# Designing a minibinder against shikimate kinase

The target is shikimate kinase from a Lachnospiraceae bacterium.

Target sequence: MDKRKNIVLIGFMGCGKTTLGKKLSQKLKYNFIDTDRYIEHKEGTSIAQMFQDKGEAYFRDLEKNAVEILSKEGGNIIATGGGIIKNEENMCMLKKAGIIVYLKSTPEHIYRNIGDDVTRPLLQGDDKLSIIRRLMEERKSLYEKYADVTVCVHGGDVNHITEKIEREVNKYNEKDLHNTRAKS

Starting binder sequence: QRDDAIVAALLKAFNREEREALLELFLFDPDKFYFFITALRKSGNPERVVRRLFRFLRRYFRRRRRQ

A model of the two together, with the target as the first chain:
């Protein structure tokens, strides 16, 4: 059994959880797990189809089960589905088994990353950016509540940001090890 | 495709606050967002799907207290 703590990535849709998570897993020799893909693979169908066929509560139970399994493992980089942050029980399990890393973005970074295909009918141009900015501000305290580590992801390429994540996780681990030794 | 244009037209019937709530839903709970989009695309009665979405958004707005 891998003894390394999990690294759990949280953040808004479009913050780079998958891209950064895959790069980080390669660098640290961790397994990469996307919770939504993990559930879809196990069920053999899409999340949208699960909602349609069996409802939201069914999917949320599968989500809880996935979190329970992953929280008993180590050595995983876990990219969380965007809705997981709203479930306190799931977040508490993930936090006990790992280090929660908030991938903090700017509204401009999110705007560029979420694309237009699905969101175009909702909001356009400068309105979309201003709305994203307000929504991010209203919700940042929820991410900050669970984060052990916060990393800004808007100012660099993937390699630079991956190095920042590794550095901050290492600093957190050093502090945790120090506290454990002081206790003994 | 034509189904995407129909979905786009229906979503534009929402007011600004409702479109903002949909964007927020996408950013925070994309699984639920894609469920509604998929239901709109597949529906022979898209007005019924929109009414379900309006009811969901109203409950979502009540649960989301401003901080």

All structures and binding effects here are model predictions, and experiments might show something different.

## Helix 3 and the target around Q52

Step 1 makes two edits to the binder, T38W and K42R. T38 only grazes the target's A48, while K42 hydrogen-bonds to the target's Q49. Predicted binding is improved, and both edits are kept. W38 lies against the target's A48, Q49 and Q52, whereas R42 makes no lasting contact. The broad indole ring probably covers surface that threonine cannot reach, though neither edit is tested alone.

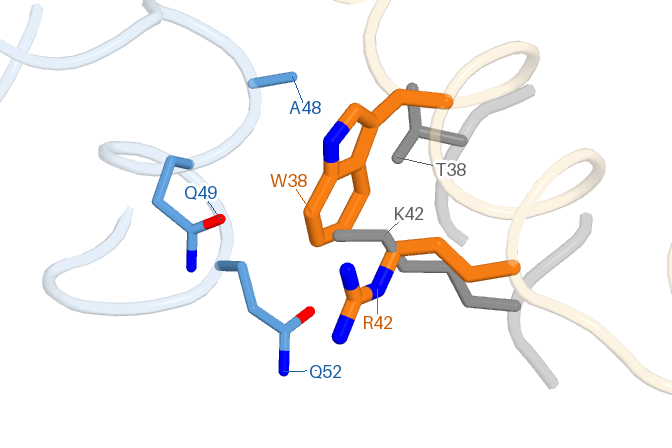
T38W and K42R near the target's A48, Q49 and Q52, with old side chains gray, new ones orange and target residues blue. In every panel, a dashed line is a polar contact in that particular model; the text goes by what most predictions agree on, which may be fewer bonds.

Step 2 combines E24L in helix 2 with F35Y in helix 3. E24 touches the target's L135 and pairs with its R139; F35 rests on the target's A48, F51 and Q52. Predicted binding is essentially unchanged, so neither edit is kept. L24 touches the same partners without a salt bridge, and Y35 adds a hydrogen bond to Q52. Either these polar contacts matter little or their effects cancel.

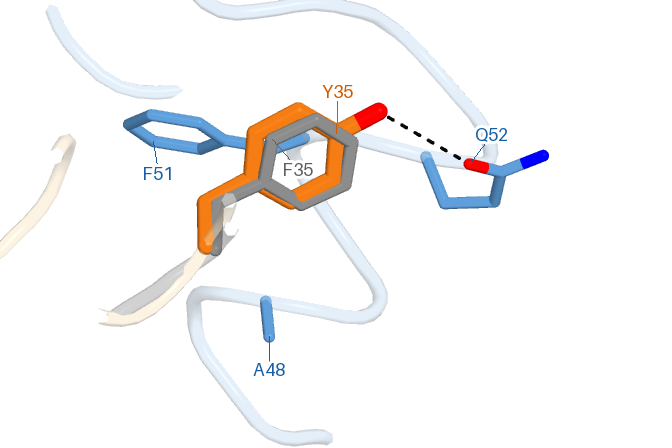
F35Y beside the target's A48, F51 and Q52.

Step 3 pairs F26Y with I37V. F26, in helix 2, meets the target's M13, I114 and T119, and I37, in helix 3, meets its V118. The variant scores about level with the best design so far and is set aside. Both new residues keep those partners, suggesting room for such conservative changes.

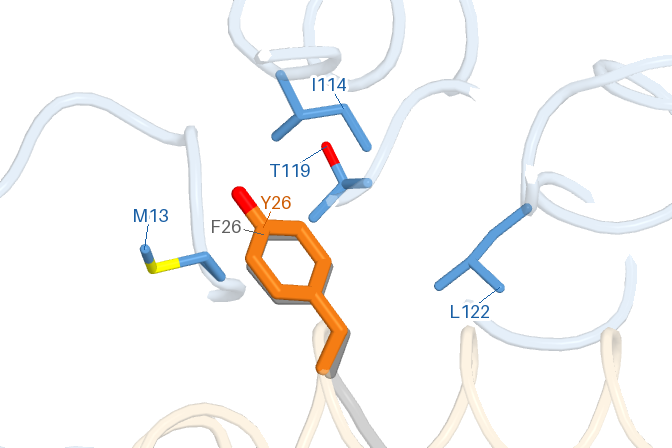
F26Y among the target's M13, I114, T119 and L122.

## The turn between helices 2 and 3

Step 4 introduces F28L and D31Q. F28 contacts the target's F12, L135 and R139. D31 forms a salt bridge with the target's R60 but also sits near its acidic D36 and E63. Computed binding goes up sharply, and both edits are carried forward. L28 stays against L135 and R139, and its backbone hydrogen bond moves from the target's K86 to R139. Q31 hydrogen-bonds to D36 and R60. A neutral amide plausibly relieves charge repulsion while retaining polar contacts, although the smaller leucine may also contribute.

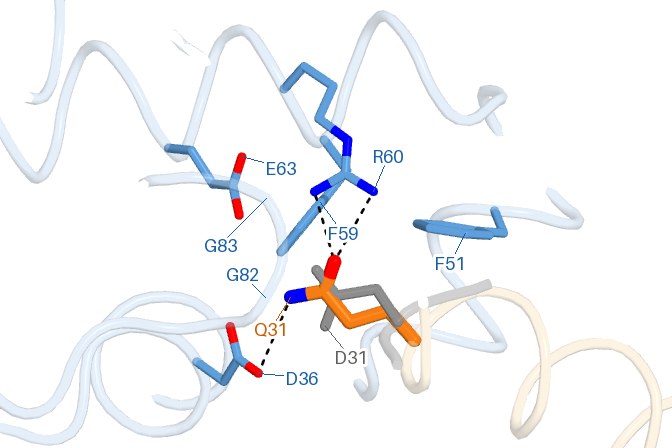
D31Q with the target's D36, F59, R60 and E63.

Step 5 tries E20F and P30V. E20, in helix 2, lies along the target's L123 and I131, while P30 begins helix 3 against the target's M13. Predicted binding is reduced, and the edits are dropped. V30 still touches M13 and F20 additionally reaches the target's D127, but binder residues A8 and R16 lose packing contacts. Proline's ring restricts the backbone, so replacing it may loosen the turn.

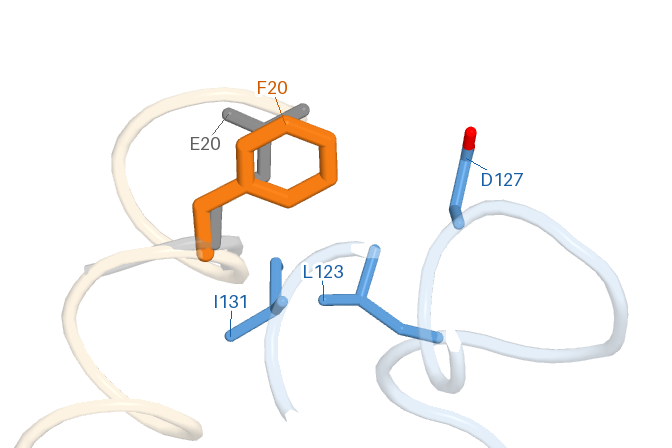
E20F near the target's L123, D127 and I131.

In step 6 the edits are P30Q and F35M, replacing the proline on the target's M13 and the ring on its A48, F51 and Q52. This variant scores below the best design so far and is discarded. Q30 retains M13, but M35 no longer reaches Q52. Both replacements are more flexible, which could weaken the turn, the packing of helix 3, or both.

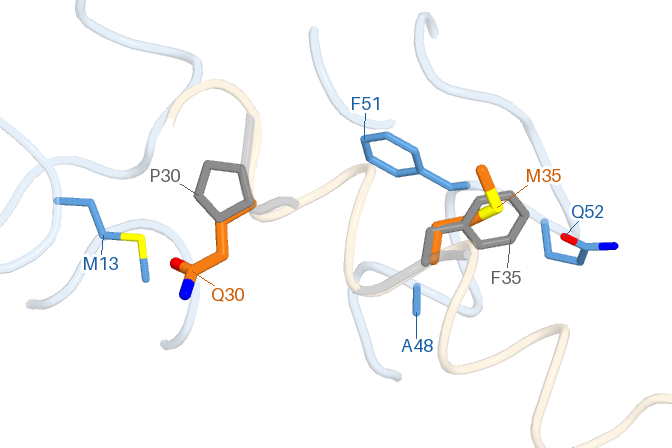
F35M and P30Q with the target's M13, A48, F51 and Q52.

Step 7 brings together A9Q, R19K and K32P. A9, in helix 1, has no regular target partner. R19, in helix 2, touches the target's L122 and hydrogen-bonds to its backbone, and K32, early in helix 3, pairs with the target's E56. By the model, the variant is more likely to bind, and all three edits stay.

Q9 remains off the interface, K19 lies along the target's L122 and L123, and P32 meets its F51. The target's E56 finds new partners in the binder's F56 and R63, while Q31 gains F51 and loses its hydrogen bond to R60. Proline may steady the start of the helix, but its effect is not isolated.

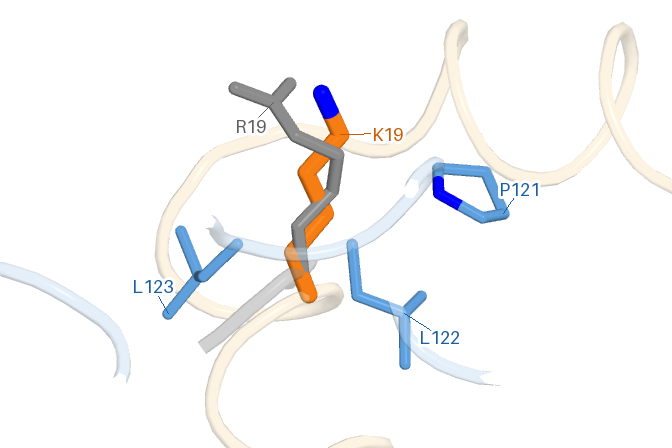
R19K alongside the target's P121, L122 and L123.

Step 8 tests L28P and Q67F. L28 ends helix 2 against the target's L135 and R139, and the terminal Q67 just brushes the target's K86. Computed binding falls steeply, so both are rejected. The model cannot place this variant reliably, leaving no contacts to interpret. Proline lacks a backbone NH and may distort the end of helix 2.

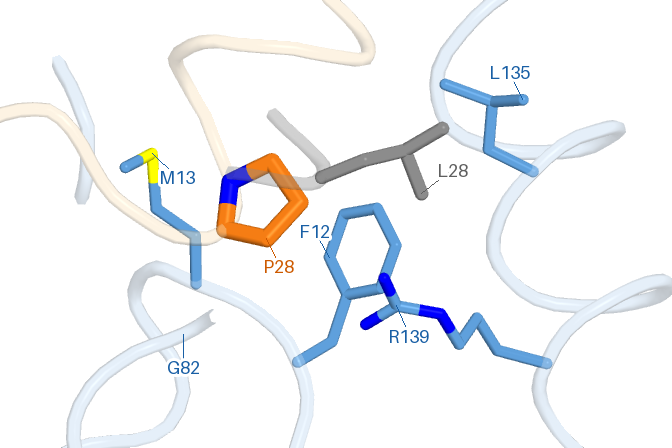
L28P laid onto the earlier design's pose, near the target's F12, M13, L135 and R139.

Step 9 makes D29E and R52E. D29, in the turn, pairs with the target's R60 while lying near its acidic E56; R52, in helix 4, scarcely reaches the target's Q52. Predicted binding hardly moves, and neither edit is adopted. E29 keeps the same attraction and repulsion, and the binder's E52 has no stable partner, so the interface sees little difference.

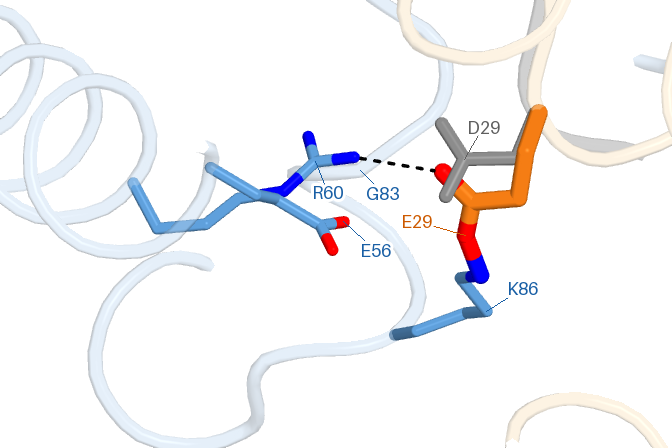
D29E near the target's E56, R60 and K86.

## Helix 2 and the adjoining turn

Step 10 applies L23I and E24D. L23 nestles among the target's T119, L123, K128 and I131, and E24 now pairs with its R134 and touches L135. The model rates this variant less likely to bind, and it is dropped. I23 shifts to the target's L122, L123 and L135, while D24 pairs with R139. Isoleucine branches close to the backbone and may fit less well than leucine; aspartate also favors helices less than glutamate.

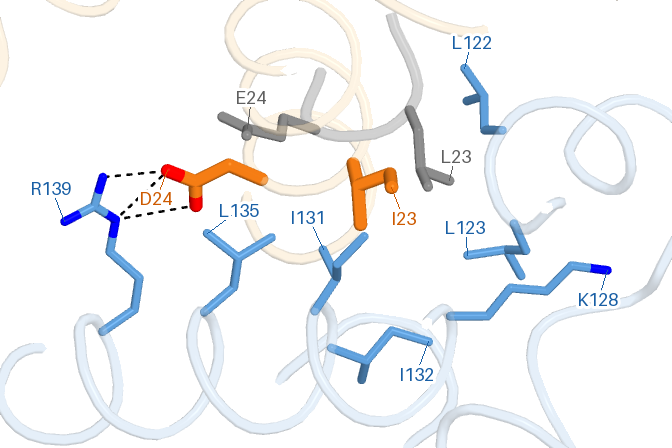
L23I and E24D with the target's L122, L123, I131, L135 and R139.

Step 11 uses L28Y and P30Y, replacing the leucine on the target's L135 and R139 and the proline on its M13. The variant scores far below the best design so far and is abandoned. Y28 adds contact with the target's K86, and Y30 reaches its G81, G82 and D36, but the binder's F56 and R63 lose the target's E56. Bulky rings at the turn may displace helix 4, so extra local contact need not help.

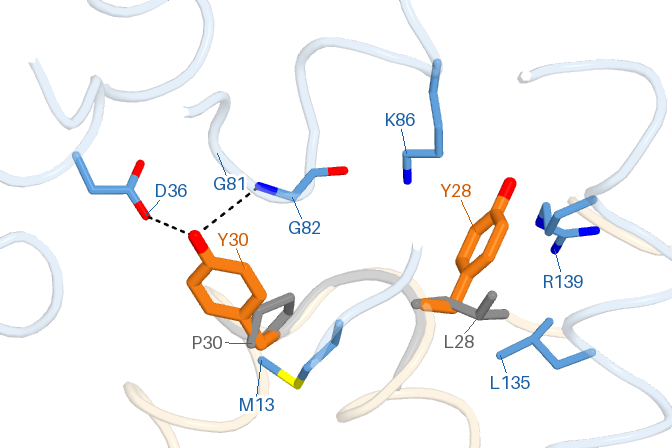
L28Y and P30Y near the target's M13, D36, G82, K86 and R139.

Step 12 consists of E24Y and F26D. E24 meets the target's R134 and L135, and F26 now covers its M13, V118 and T119. Predicted binding is greatly reduced, and neither edit survives. No dependable bound arrangement emerges. Putting a charge on a largely nonpolar patch makes F26D the likelier cause, though E24Y cannot be excluded.

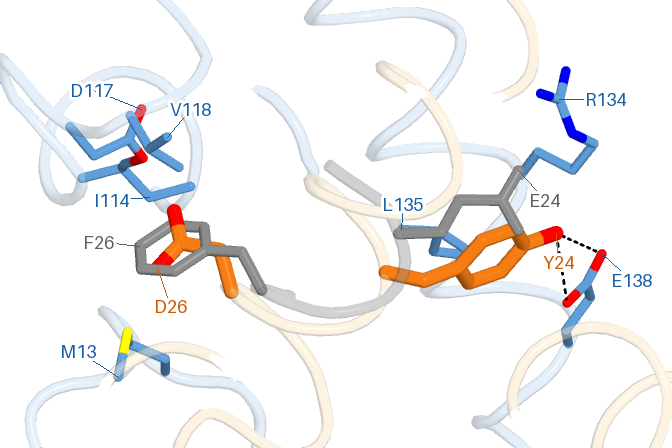
F26D and E24Y with the target's M13, V118, R134 and L135.

Step 13 changes helix 2 through R16H, F26L and L27F. R16 touches the target's L123 and pairs with its D127, F26 covers its M13, V118 and T119, and L27 sits against its F12, I132 and L135. Computed binding goes down markedly, and the set is rejected. H16 gives up the salt bridge and L26 loses V118, while F27 additionally reaches the target's M13, I110 and I114. Those losses may outweigh the gains, or the new ring may crowd the site.

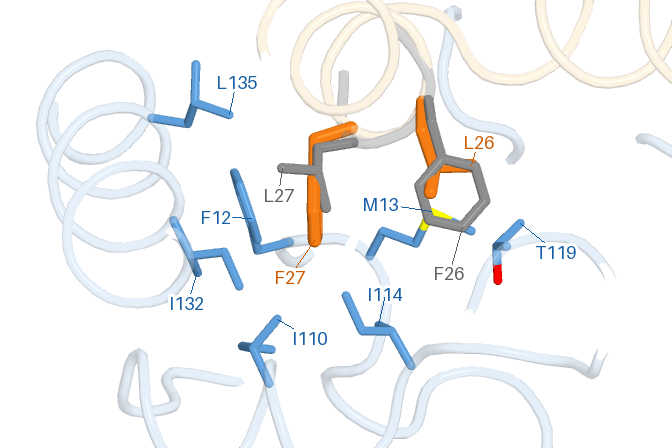
L27F and F26L among the target's F12, M13, I114, T119 and L135.

Step 14 combines K19W, R52Q and Q67E. K19 lies along the target's L122 and L123, while the binder's R52 and Q67 have only glancing contacts. The variant is much less likely to bind, by the model, and is discarded. W19 keeps the same partners, the other two new residues have none, and the binder's L23 loses the target's T119 and K128. Tryptophan may push helix 2 out of position, although the contacts do not clearly explain so large a drop.

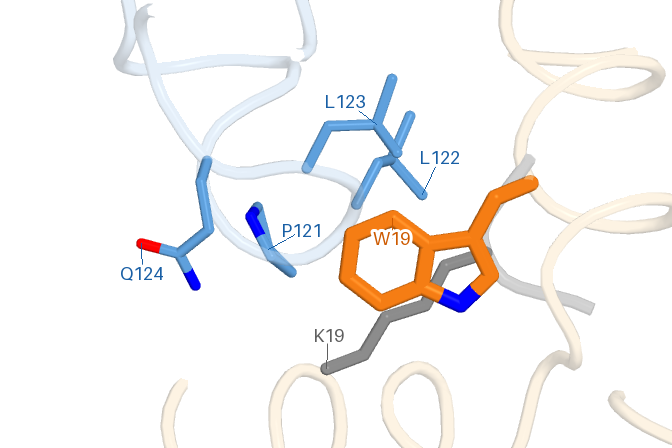
K19W beside the target's P121, L122, L123 and Q124.

## The target's L123 and I131 and neighboring surfaces

Step 15 introduces L23F and F35W. L23 touches the target's T119, L123, K128 and I131, and F35 its A48, F51 and Q52. Predicted binding stays about the same, so the edits are not retained. F23 extends to the target's I114 and I132, and W35 hydrogen-bonds to Q52, but the binder's Q31 loses the target's F51 and F59. Both sites seem to accommodate larger side chains without a net benefit.

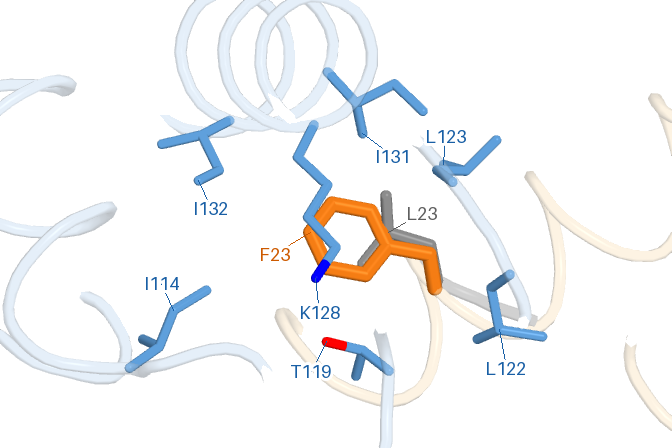
L23F among the target's I114, T119, L123, I131 and I132.

Step 16 makes L11F, E24S and R52E. L11, in helix 1, rests on the target's P121 and L122, E24 pairs with its R134, and R52 is peripheral. The variant scores on a par with the best design so far, which stays in place. F11 keeps its partners and the binder's E52 has none. S24 touches the target's L135 without a salt bridge, again suggesting that this charge is dispensable.

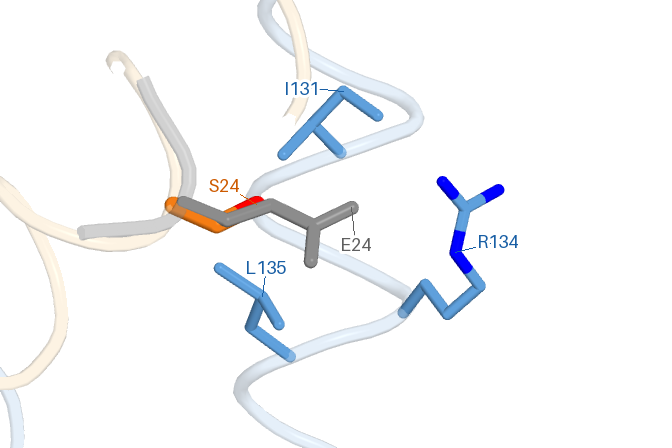
E24S near the target's I131, R134 and L135.

Step 17 joins R16A, E20Y and L23V. All three original residues touch the target's L123; R16 also pairs with its D127, and E20 and L23 meet its I131. Computed binding goes down, and the edits are dropped. A16 loses contact, Y20 hydrogen-bonds to D127, and V23 no longer reaches the target's T119 or K128. Tyrosine apparently cannot compensate for the shortened side chains, and may itself fit poorly.

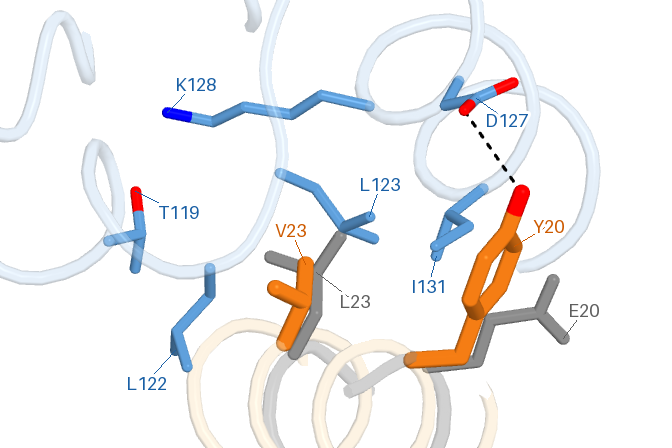
L23V and E20Y with the target's T119, L123, D127 and I131.

Step 18 tries L23Q and E24K, replacing the leucine against the target's L123 and I131 and the glutamate paired with its R134. Predicted binding is reduced, so neither is kept. Q23 hydrogen-bonds to the backbone of the target's L122 but loses T119 and K128. K24 retains only the target's L135, and the binder's R16 loses its salt bridge. A polar amide probably suits this greasy site poorly, and lysine may be unwelcome near the target's arginines.

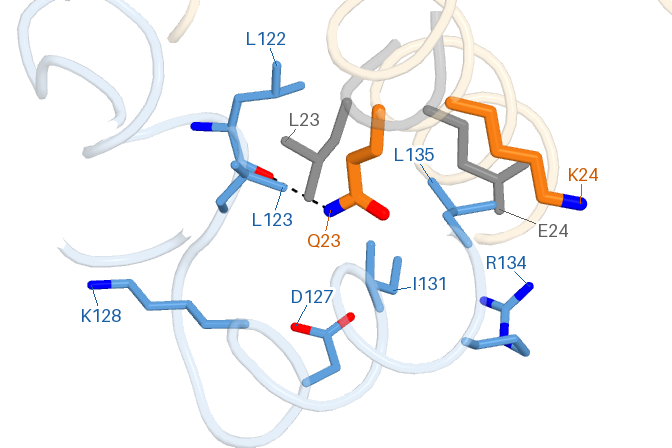
L23Q and E24K near the target's L122, L123, I131, R134 and L135.

## What this target wants

The best design overall comes from step 7 and carries A9Q, R19K, F28L, D31Q, K32P, T38W and K42R. Its predicted binding is far better than the starting design's, and its interface is modelled with confidence.

Final binder sequence: QRDDAIVAQLLKAFNREEKEALLELFLLDPQPFYFFIWALRRSGNPERVVRRLFRFLRRYFRRRRRQ

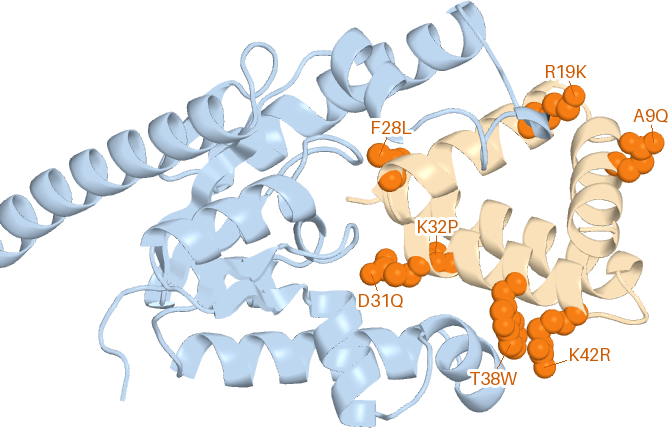
The final complex, with the target pale blue, the binder pale orange and side chains that differ from the start as orange spheres.

Because edits come in groups, individual preferences remain inferences. Along helix 2, the predictions favor a nonpolar face: leucine or phenylalanine at 23, an aromatic ring at 26, and leucine at 27 and 28, covering the target's F12, M13, T119, L123, I131 and L135. They also favor keeping R16 for the target's D127 and a slender lysine at 19 along its L122 and L123. Position 24 tolerates leucine or serine.

At the turn and in helix 3, they favor an acid at 29 for the target's R60, prolines at 30 and 32, and neutral glutamine at 31 beside the target's D36 and E63. Aromatic residues at 35 and 38 cover the surface around the target's A48 and Q52.

The predictions argue against replacing P30, against proline or tyrosine at 28, and against aspartate or leucine at 26. Variants with tryptophan at 19, aromatics at 20, or polar or beta-branched residues at 23 also fare poorly. Throughout, the model appears to reward side chains that preserve the fit of the whole interface over those that merely add local contacts.